# Mutating a minibinder against a DsrE/DsrF-like protein

The starting design was an 86-residue minibinder that rested its first and third helices against a DsrE/DsrF-like family protein from Heliomicrobium. All structures and binding outcomes described here were computed, and none was measured experimentally.

Target sequence: MKIIYHVGDMQGWPKVFNSLGGFFQVAPQSFDLLILANGPGVQGLVKTDNPQGDFSPYERLPELVEKGAKILACENALRRNNIDVKDLPAFVSTVSSSIVELAEKQAAGYSYIRA

Starting binder sequence: QVIIIIIIKILKKIAKTLESIAITLLATTGNKTIVKILVTIAIKLTQFIIILRQILKQQTDEDEDEDEEEDEDTLDELEELKELVQ

In silico complex, binder last:
């Protein structure tokens, strides 16, 4: 099963963790999982300087990667949110256009889930 | 003020849903006409949300940079999608 999660804002991150918990309980070996962050959702990929805020996925991202998920960040979103690629965890890859990536993955048989 | 906040939330959900539908239709059908229509509607909704936030900002004297940046990111994504179907 091929799935691409689209995390377009910070509110989507808790939903990703909740959904993947259920997937791993049912069929952990059969998932090809991509998590694409764009828009303000890329702020979940770096440590925040305001820890009093909402859910912060940053420290839990290795949990997703350990289970086999690949995390992608949109370059345009990083620039717009003033995030340097060097500040991303090493396991995060980048894509030049999230729109193109989402369309290409759907054409390649990925199920699209917007978190 | 509460009414404006509720309207913003509803319009944001509609705009994001239209964007997701447009991306999927582009990937599966290649129908540029329907995609362009959906994107145009989503752009207008997002522009209206920006106006509503300006009204709310005037009433509260509070600047919410994160919400404003999210709306601008959405508008940029929609403009990119619009260019792809031109």
């Amino acid at each position: 099963m091929k799935i691409i999660y689209h995390v377009g804002d910070m509110q989507g991150w808790p939903k990703v963790f909740n959904s993947l918990g259920g997937f791993f309980q049912v069929a952990p070996q059969s998932f090809d999982l991509l998590i694409l962050a764009n828009g303000p959702g890329v702020q979940g990929l770096v440590k925040t300087d305001n820890p009093q805020g909402d859910f912060s996925p940053y420290e839990r991202l290795p949990e997703l990667v350990e289970k086999g998920a690949k995390i992608l960040a949109c370059e345009n979103a990083l620039r717009r949110n003033n995030i340097d690629v060097k500040d991303l965890p090493a396991f995060v890859s980048t894509v030049s256009s999230s729109i193109v990536e989402l369309a290409e993955k759907q054409a390649a048989g990925y199920s699209y889930i917007r978190a | 003020q509460v009414i404006i906040i509720i309207i913003i939330k509803i319009l944001k959900k509609i705009a994001k849903t239209l964007e997701s539908i447009a991306i999927t239709l582009l990937a599966t059908t290649g129908n540029k006409t329907i995609v362009k229509i959906l994107v145009t509607i989503a752009i207008k909704l997002t522009q209206f949300i920006i106006i509503l936030r300006q009204i709310l900002k005037q009433q509260t004297d509070e600047d919410e940079d994160e919400d404003e940046e999210e709306d601008e990111d959405t508008l940029d994504e929609l403009e990119e999608l619009k260019e792809l179907v031109q």

On helix 1, binder Lys16 and Glu19 formed salt bridges with target Asp9 and Arg114, respectively, and binder Ser20 hydrogen-bonded to target Tyr112 and Arg114. Farther along, binder Ile23, Thr24 and Ala27 met the target helix bearing Ile99, Leu102, Ala103 and Gln106.

Helix 3 presented an acidic stretch, from Glu70 to Glu80, to a target surface that included Asn38, Pro40 and Arg80. Beyond it, binder Leu81 and Leu84 lay against target Ile99. Each round mutated the best design so far.

## Round 1: p.Asp73Met

With p.Asp73Met in helix 3, predicted binding was greatly improved over the start. The aspartate had formed a salt bridge with target Arg80 and a hydrogen bond with Asn81, while resting against Gly39 and Pro40. Methionine gave up the polar bonds but stayed against the glycine and proline. That target loop probably suited a long nonpolar side chain better than a carboxylate, which is costly to withdraw from water. The mutation was carried forward.

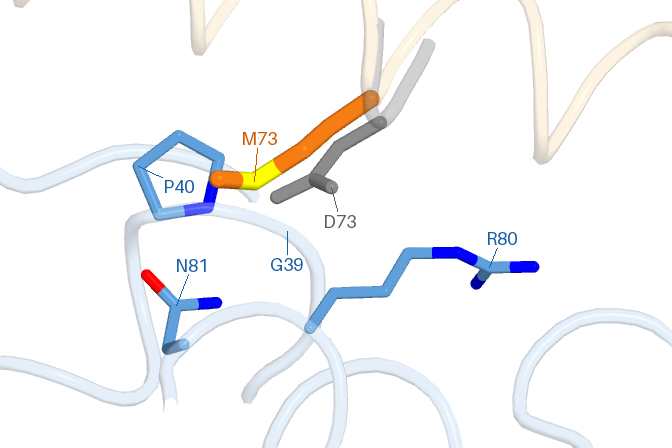
Binder p.Asp73Met beside target Gly39, Pro40, Arg80 and Asn81, with the old side chain gray, the new one orange and target residues blue. Throughout, dashed lines are the polar contacts of just the one model drawn; only those that persist from model to model count as bonds in the text.

## Round 2: p.Lys16Glu and p.Asp76Thr

Pairing p.Lys16Glu in helix 1 with p.Asp76Thr in helix 3 sent computed binding sharply down. Binder Lys16 had made a salt bridge with target Asp9, and binder Asp76 another with target Arg80. The variant could not be placed reliably, so its contacts were unknown. Glutamate may have repelled Asp9, and threonine could not supply the charge for Arg80, but the two effects could not be separated. Neither mutation was kept.

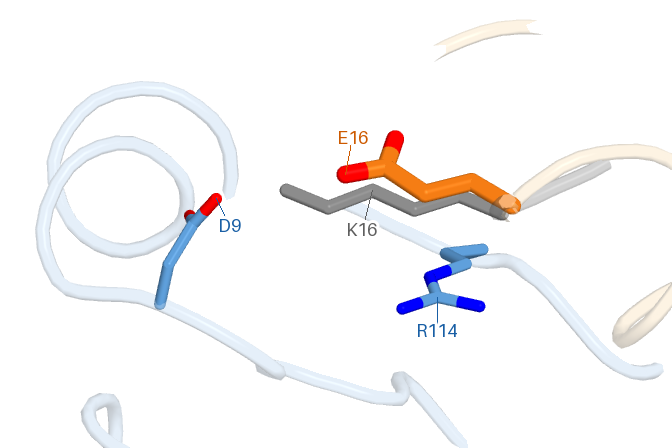
Binder p.Lys16Glu with target Asp9 and Arg114.

## Round 3: p.Glu70Asp and p.Thr74Phe

Predicted affinity increased greatly when p.Glu70Asp and p.Thr74Phe were made together in helix 3. Binder Glu70 had sat close to the like charge of target Asp9; the shorter aspartate avoided that approach and still touched target Pro40. Binder Thr74 had lacked a steady partner, and phenylalanine only grazed target Arg114. Less repulsion and an aromatic ring near arginine were both plausible benefits, though neither was isolated. Both mutations joined Met73 in the best design so far.

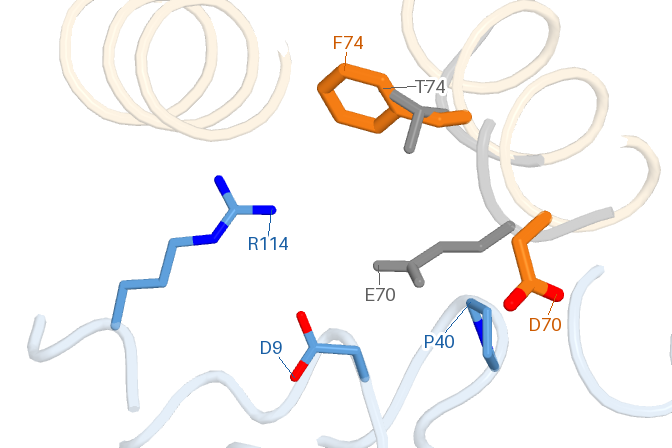
Binder p.Glu70Asp and p.Thr74Phe with target Asp9, Pro40 and Arg114.

## Round 4: p.Asp70Leu and p.Leu84Met

The variant carrying p.Asp70Leu and p.Leu84Met was expected to be a much weaker binder. These positions lay at opposite ends of the contact surface of helix 3, with Asp70 against target Pro40 and Leu84 against target Val100. No dependable arrangement of the new complex emerged, so contacts could not show which change was responsible. Both were dropped.

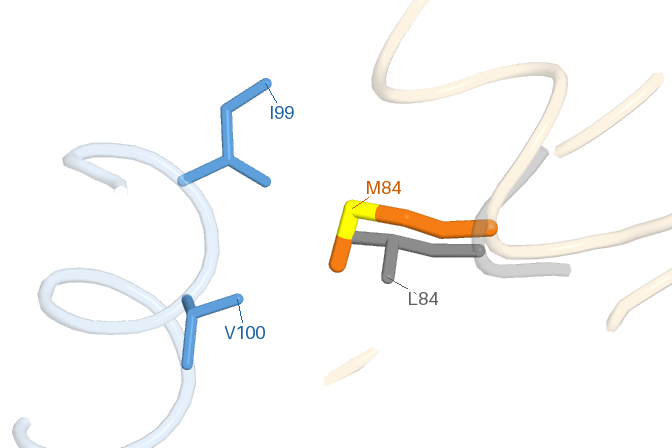
Binder p.Leu84Met with target Ile99 and Val100.

## Round 5: p.Glu77Leu

On its own, p.Glu77Leu greatly reduced predicted binding. From the middle of the helix 3 interface, the glutamate had hydrogen-bonded to target Asn38 and leaned on Ile99. The leucine variant's position on the target was uncertain. Leucine could offer a nonpolar surface to isoleucine but no side-chain hydrogen bond to asparagine, which suggested that the polar tip of Glu77 mattered. Glutamate stayed.

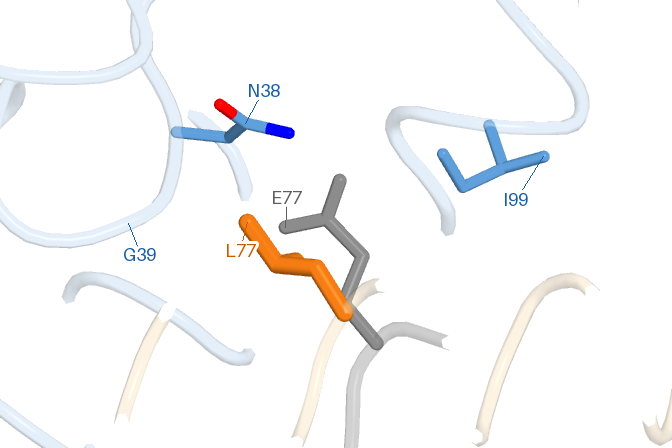
Binder p.Glu77Leu with target Asn38, Gly39 and Ile99.

## Round 6: p.Phe74Asp

After p.Phe74Asp, computed binding went down steeply. The ring's light contact with target Arg114 disappeared, and aspartate found no steady partner. Binder Lys16 also came close to the like charge of Arg114. The loss was larger than so marginal a ring contact would suggest; the new repulsion, or another negative charge on an already acidic helix, may have contributed. Phe74 was retained.

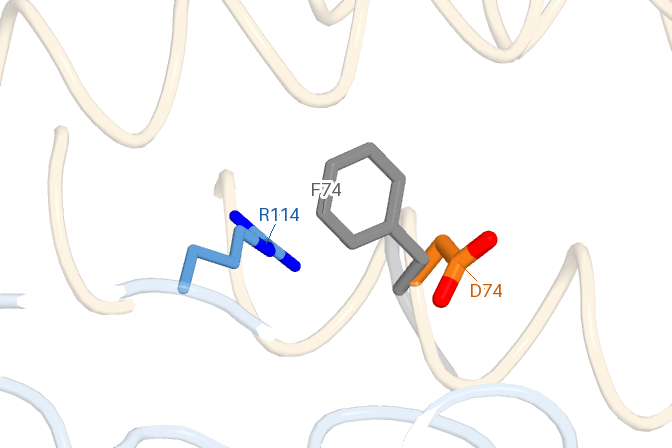
Binder p.Phe74Asp with target Arg114.

## Round 7: p.Leu81Ser

The helix 3 mutation p.Leu81Ser brought a large decrease in predicted affinity. Serine still touched target Ile99, as leucine had, but the binder shifted. Binder Leu26 reached target Ala103, and binder Glu77 gained contacts with target Asn38 and the Gly39 backbone. Meanwhile, binder Ile23, Thr24 and Met73 lost their packing against target Ala103, Gln106 and Gly39, respectively. A bulky nonpolar residue at position 81 seemed to help seat both helices. Serine was rejected.

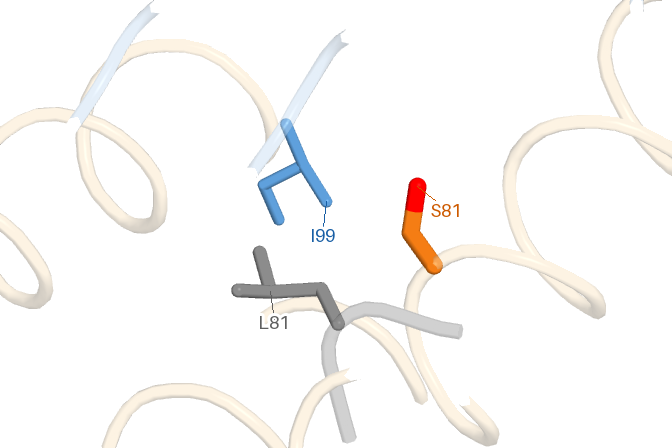
Binder p.Leu81Ser with target Ile99.

## Round 8: p.Glu19Lys

Predicted binding was much reduced by p.Glu19Lys in helix 1. Glutamate had formed a salt bridge with target Arg114, and with its charge reversed the binder had no trustworthy placement. The likely explanation was the loss of that attraction, perhaps compounded by repulsion between lysine and arginine. The best design so far was unchanged.

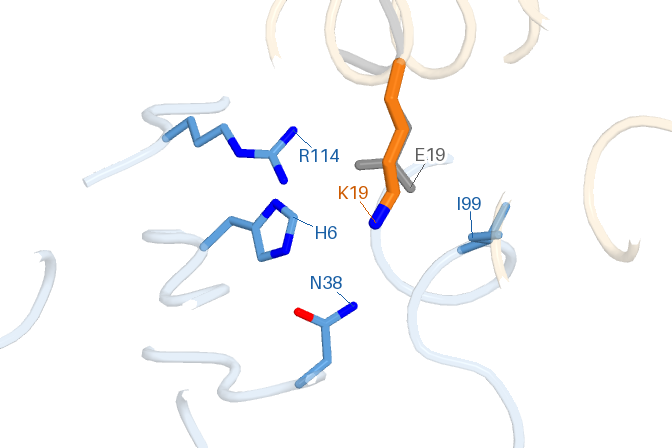
Binder p.Glu19Lys, overlaid on the earlier design's pose, with target His6, Asn38, Ile99 and Arg114.

## Round 9: p.Ile23Ser

With p.Ile23Ser, the design was expected to be a far weaker binder. Isoleucine had projected from helix 1 into the nonpolar patch formed by target Ile99, Leu102 and Ala103. How the serine variant sat could not be established, but a small hydroxyl-bearing side chain would probably have covered that patch poorly. Ile23 remained.

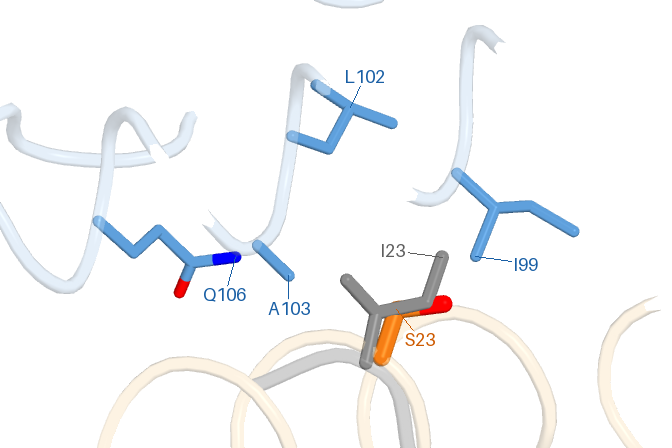
Binder p.Ile23Ser, overlaid on the earlier design's pose, with target Ile99, Leu102, Ala103 and Gln106.

## Round 10: p.Lys16Arg and p.Met73Thr

Together, p.Lys16Arg and p.Met73Thr drove computed binding far down. Arginine kept the packing and backbone hydrogen bond with target Arg114 but lost the salt bridge to Asp9, despite its conserved charge. Binder Met73 had by now been touching target Gly39, Arg80 and Asn81, whereas the shorter threonine reached only Gly39 and Pro40. Elsewhere, binder Glu80 gained a hydrogen bond to target Asn76, and binder Glu77 left target Ile99. Either mutation could have caused the decline, and neither was adopted.

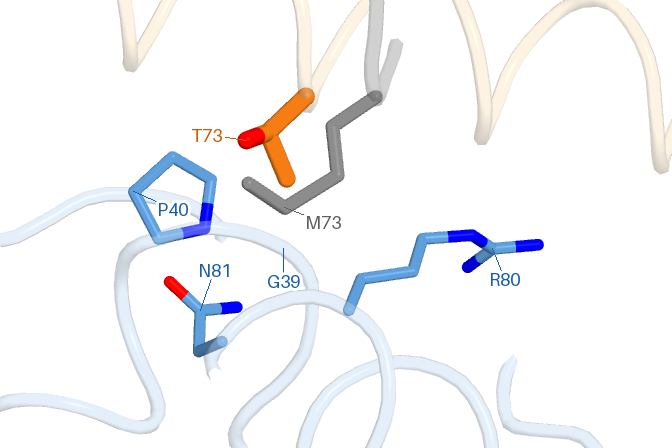
Binder p.Met73Thr with target Gly39, Pro40, Arg80 and Asn81.

## Round 11: p.Glu19Ile

Predicted affinity decreased sharply with p.Glu19Ile. Isoleucine could not replace the salt bridge to target Arg114, and the modelled complex was too uncertain to interpret. Because a neutral residue had now fared badly, as lysine had, repulsion alone could not explain both results. The acidic group itself appeared to be important, and Glu19 was kept.

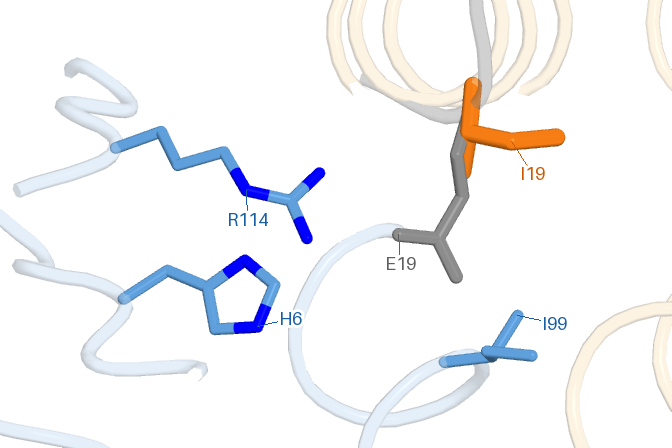
Binder p.Glu19Ile, overlaid on the earlier design's pose, with target His6, Ile99 and Arg114.

## Round 12: p.Glu77Lys and p.Glu80Arg

Two charge reversals in helix 3, p.Glu77Lys and p.Glu80Arg, left predicted binding greatly reduced. Binder Glu77 had hydrogen-bonded to target Asn38 and binder Glu80 to target Ser97, and both had touched Ile99. The variant lacked a credible binding arrangement. Positive charges may have been ill-suited to a target surface carrying Arg80 and Arg114, although round 5 suggested that losing Glu77 could have been enough. Both were discarded.

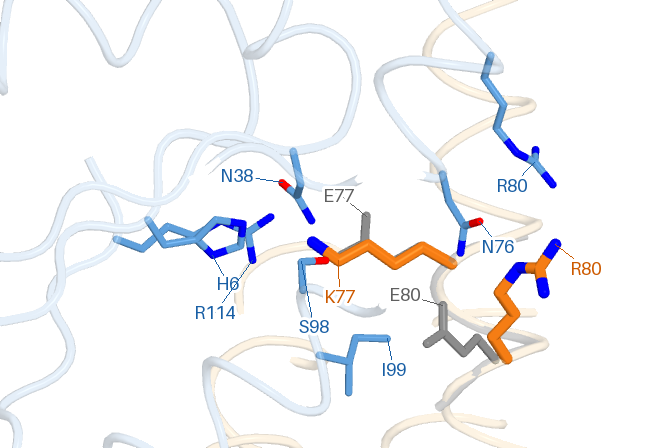
Binder p.Glu77Lys and p.Glu80Arg, overlaid on the earlier design's pose, with target residues including Asn38, Asn76, Arg80, Ile99 and Arg114.

## Round 13: p.Lys16Gln and p.Leu81Phe

The variant carrying p.Lys16Gln and p.Leu81Phe was expected to be a stronger binder. Glutamine replaced the salt bridge to target Asp9 with a hydrogen bond and preserved the packing and backbone hydrogen bond with Arg114. Phenylalanine took over leucine's place against target Ile99. Binder Glu80 switched its hydrogen bond from target Ser97 to Asn76, while binder Met73 and Glu77 lost touch with target Gly39 and Ile99, respectively.

A neutral amide may have satisfied Asp9 without putting positive charge beside Arg114, and the larger ring may have covered Ile99 better. Neither could be credited alone, and both were carried forward.

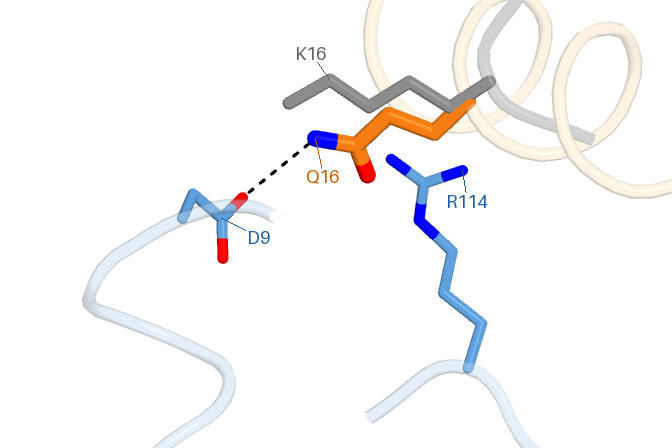
Binder p.Lys16Gln with target Asp9 and Arg114.

## Round 14: p.Leu25Ile

Predicted binding was essentially unchanged by p.Leu25Ile. Although the position belonged to helix 1, neither side chain made steady contact with the target, so this exchange of similar nonpolar residues probably had little to disturb. The best design so far kept Leu25.

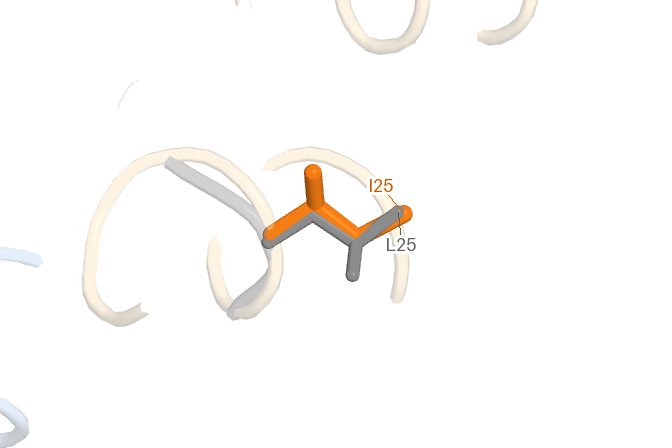
Binder p.Leu25Ile, with no target residue near enough to be drawn.

## Round 15: p.Ser20Asp

Computed binding went down heavily with p.Ser20Asp in helix 1. Serine had nestled against target Tyr112 and hydrogen-bonded to it and to Arg114. Aspartate instead formed a salt bridge with Arg114, and the binder moved. Binder Thr24 gained a hydrogen bond to target Arg114, and binder Ala27 made new contacts with target Gln106 and Tyr112, but binder Gln16 lost its hold on target Asp9 and Arg114. The new ion pair apparently did not repay the disruption, and Ser20 stayed.

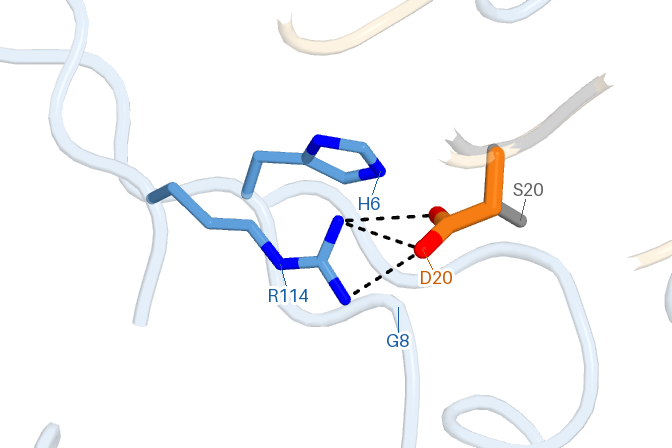
Binder p.Ser20Asp with target His6, Gly8 and Arg114, the old binder superimposed on the new pose.

## Round 16: p.Ser20Asp and p.Glu80Asp

Combining p.Ser20Asp with p.Glu80Asp greatly decreased predicted affinity. Binder Asp20 again traded serine's contacts for a salt bridge with target Arg114. Binder Glu80 had engaged target Asn76 and Arg80, but the shorter aspartate held neither. Binder Gln16 also lost its backbone hydrogen bond to target Arg114, and binder Ala27 left target Gln106. Since p.Ser20Asp had been very damaging alone, the cost of p.Glu80Asp remained unclear. Neither was kept.

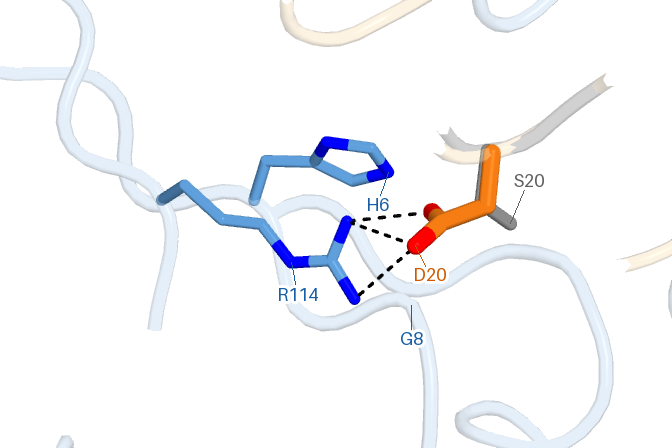
Binder p.Ser20Asp in the double mutant, with target His6, Gly8 and Arg114 and the old binder superimposed on the new pose.

## Round 17: p.Ile23Met

The mutation p.Ile23Met strongly reduced predicted binding. Methionine kept the contact with target Leu102 and reached Tyr112, but gave up Ile99 and Ala103. Neighboring binder Thr24 also stopped packing against target Gln106. Taken with the serine result, this suggested that the patch called for isoleucine's compact, branched shape as well as its nonpolar character. Methionine was not adopted.

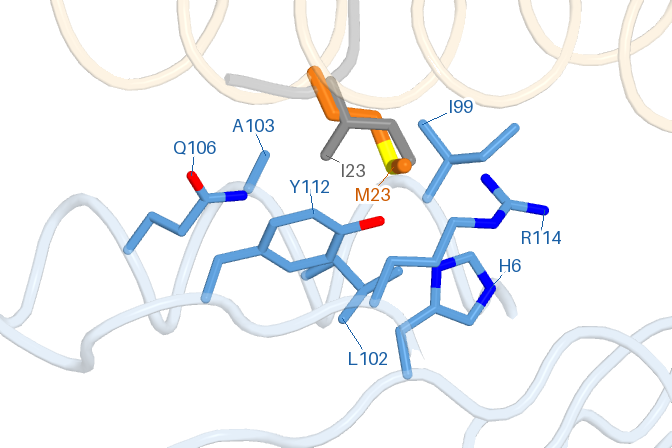
Binder p.Ile23Met with target residues including Ile99, Leu102, Ala103, Gln106 and Tyr112.

## The final design

The overall best design came from round 13 and carried p.Lys16Gln, p.Glu70Asp, p.Asp73Met, p.Thr74Phe and p.Leu81Phe. It was expected to be a much stronger binder than the start, and its interface was predicted with confidence.

Final binder sequence: QVIIIIIIKILKKIAQTLESIAITLLATTGNKTIVKILVTIAIKLTQFIIILRQILKQQTDEDEDEDEEDDEMFLDELEEFKELVQ

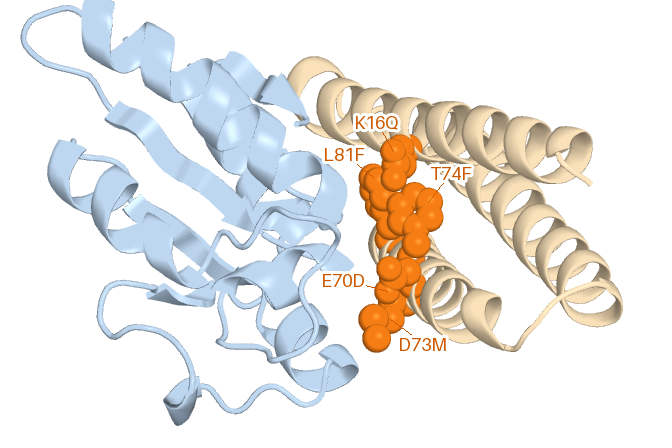
The whole final complex, with the target pale blue, the binder pale orange and side chains that differ from the start as orange spheres.

## What the predictions favored for this target

On binder helix 1, the predictions favored an acid at position 19 for target Arg114, a small hydrogen-bonding serine at 20 for Tyr112 and Arg114, and a branched nonpolar isoleucine at 23 for Ile99, Leu102 and Ala103. On helix 3, they favored methionine at 73 beside target Pro40, glutamate at 77 for Asn38, and a bulky nonpolar residue at 81 for Ile99.

Support for binder Gln16 with Phe81, and for Asp70 with Phe74, came from paired mutations, although phenylalanine was clearly preferred to aspartate at 74. Binder Glu80 and Leu84 also held interface contacts but were never changed alone.

The predictions argued against removing the acids at binder positions 19 and 77, shrinking 23 or 81 to serine, putting methionine at 23, and placing aspartate at 20 or 74. Overall, they favored close nonpolar fit alongside well-placed polar groups over simply adding salt bridges.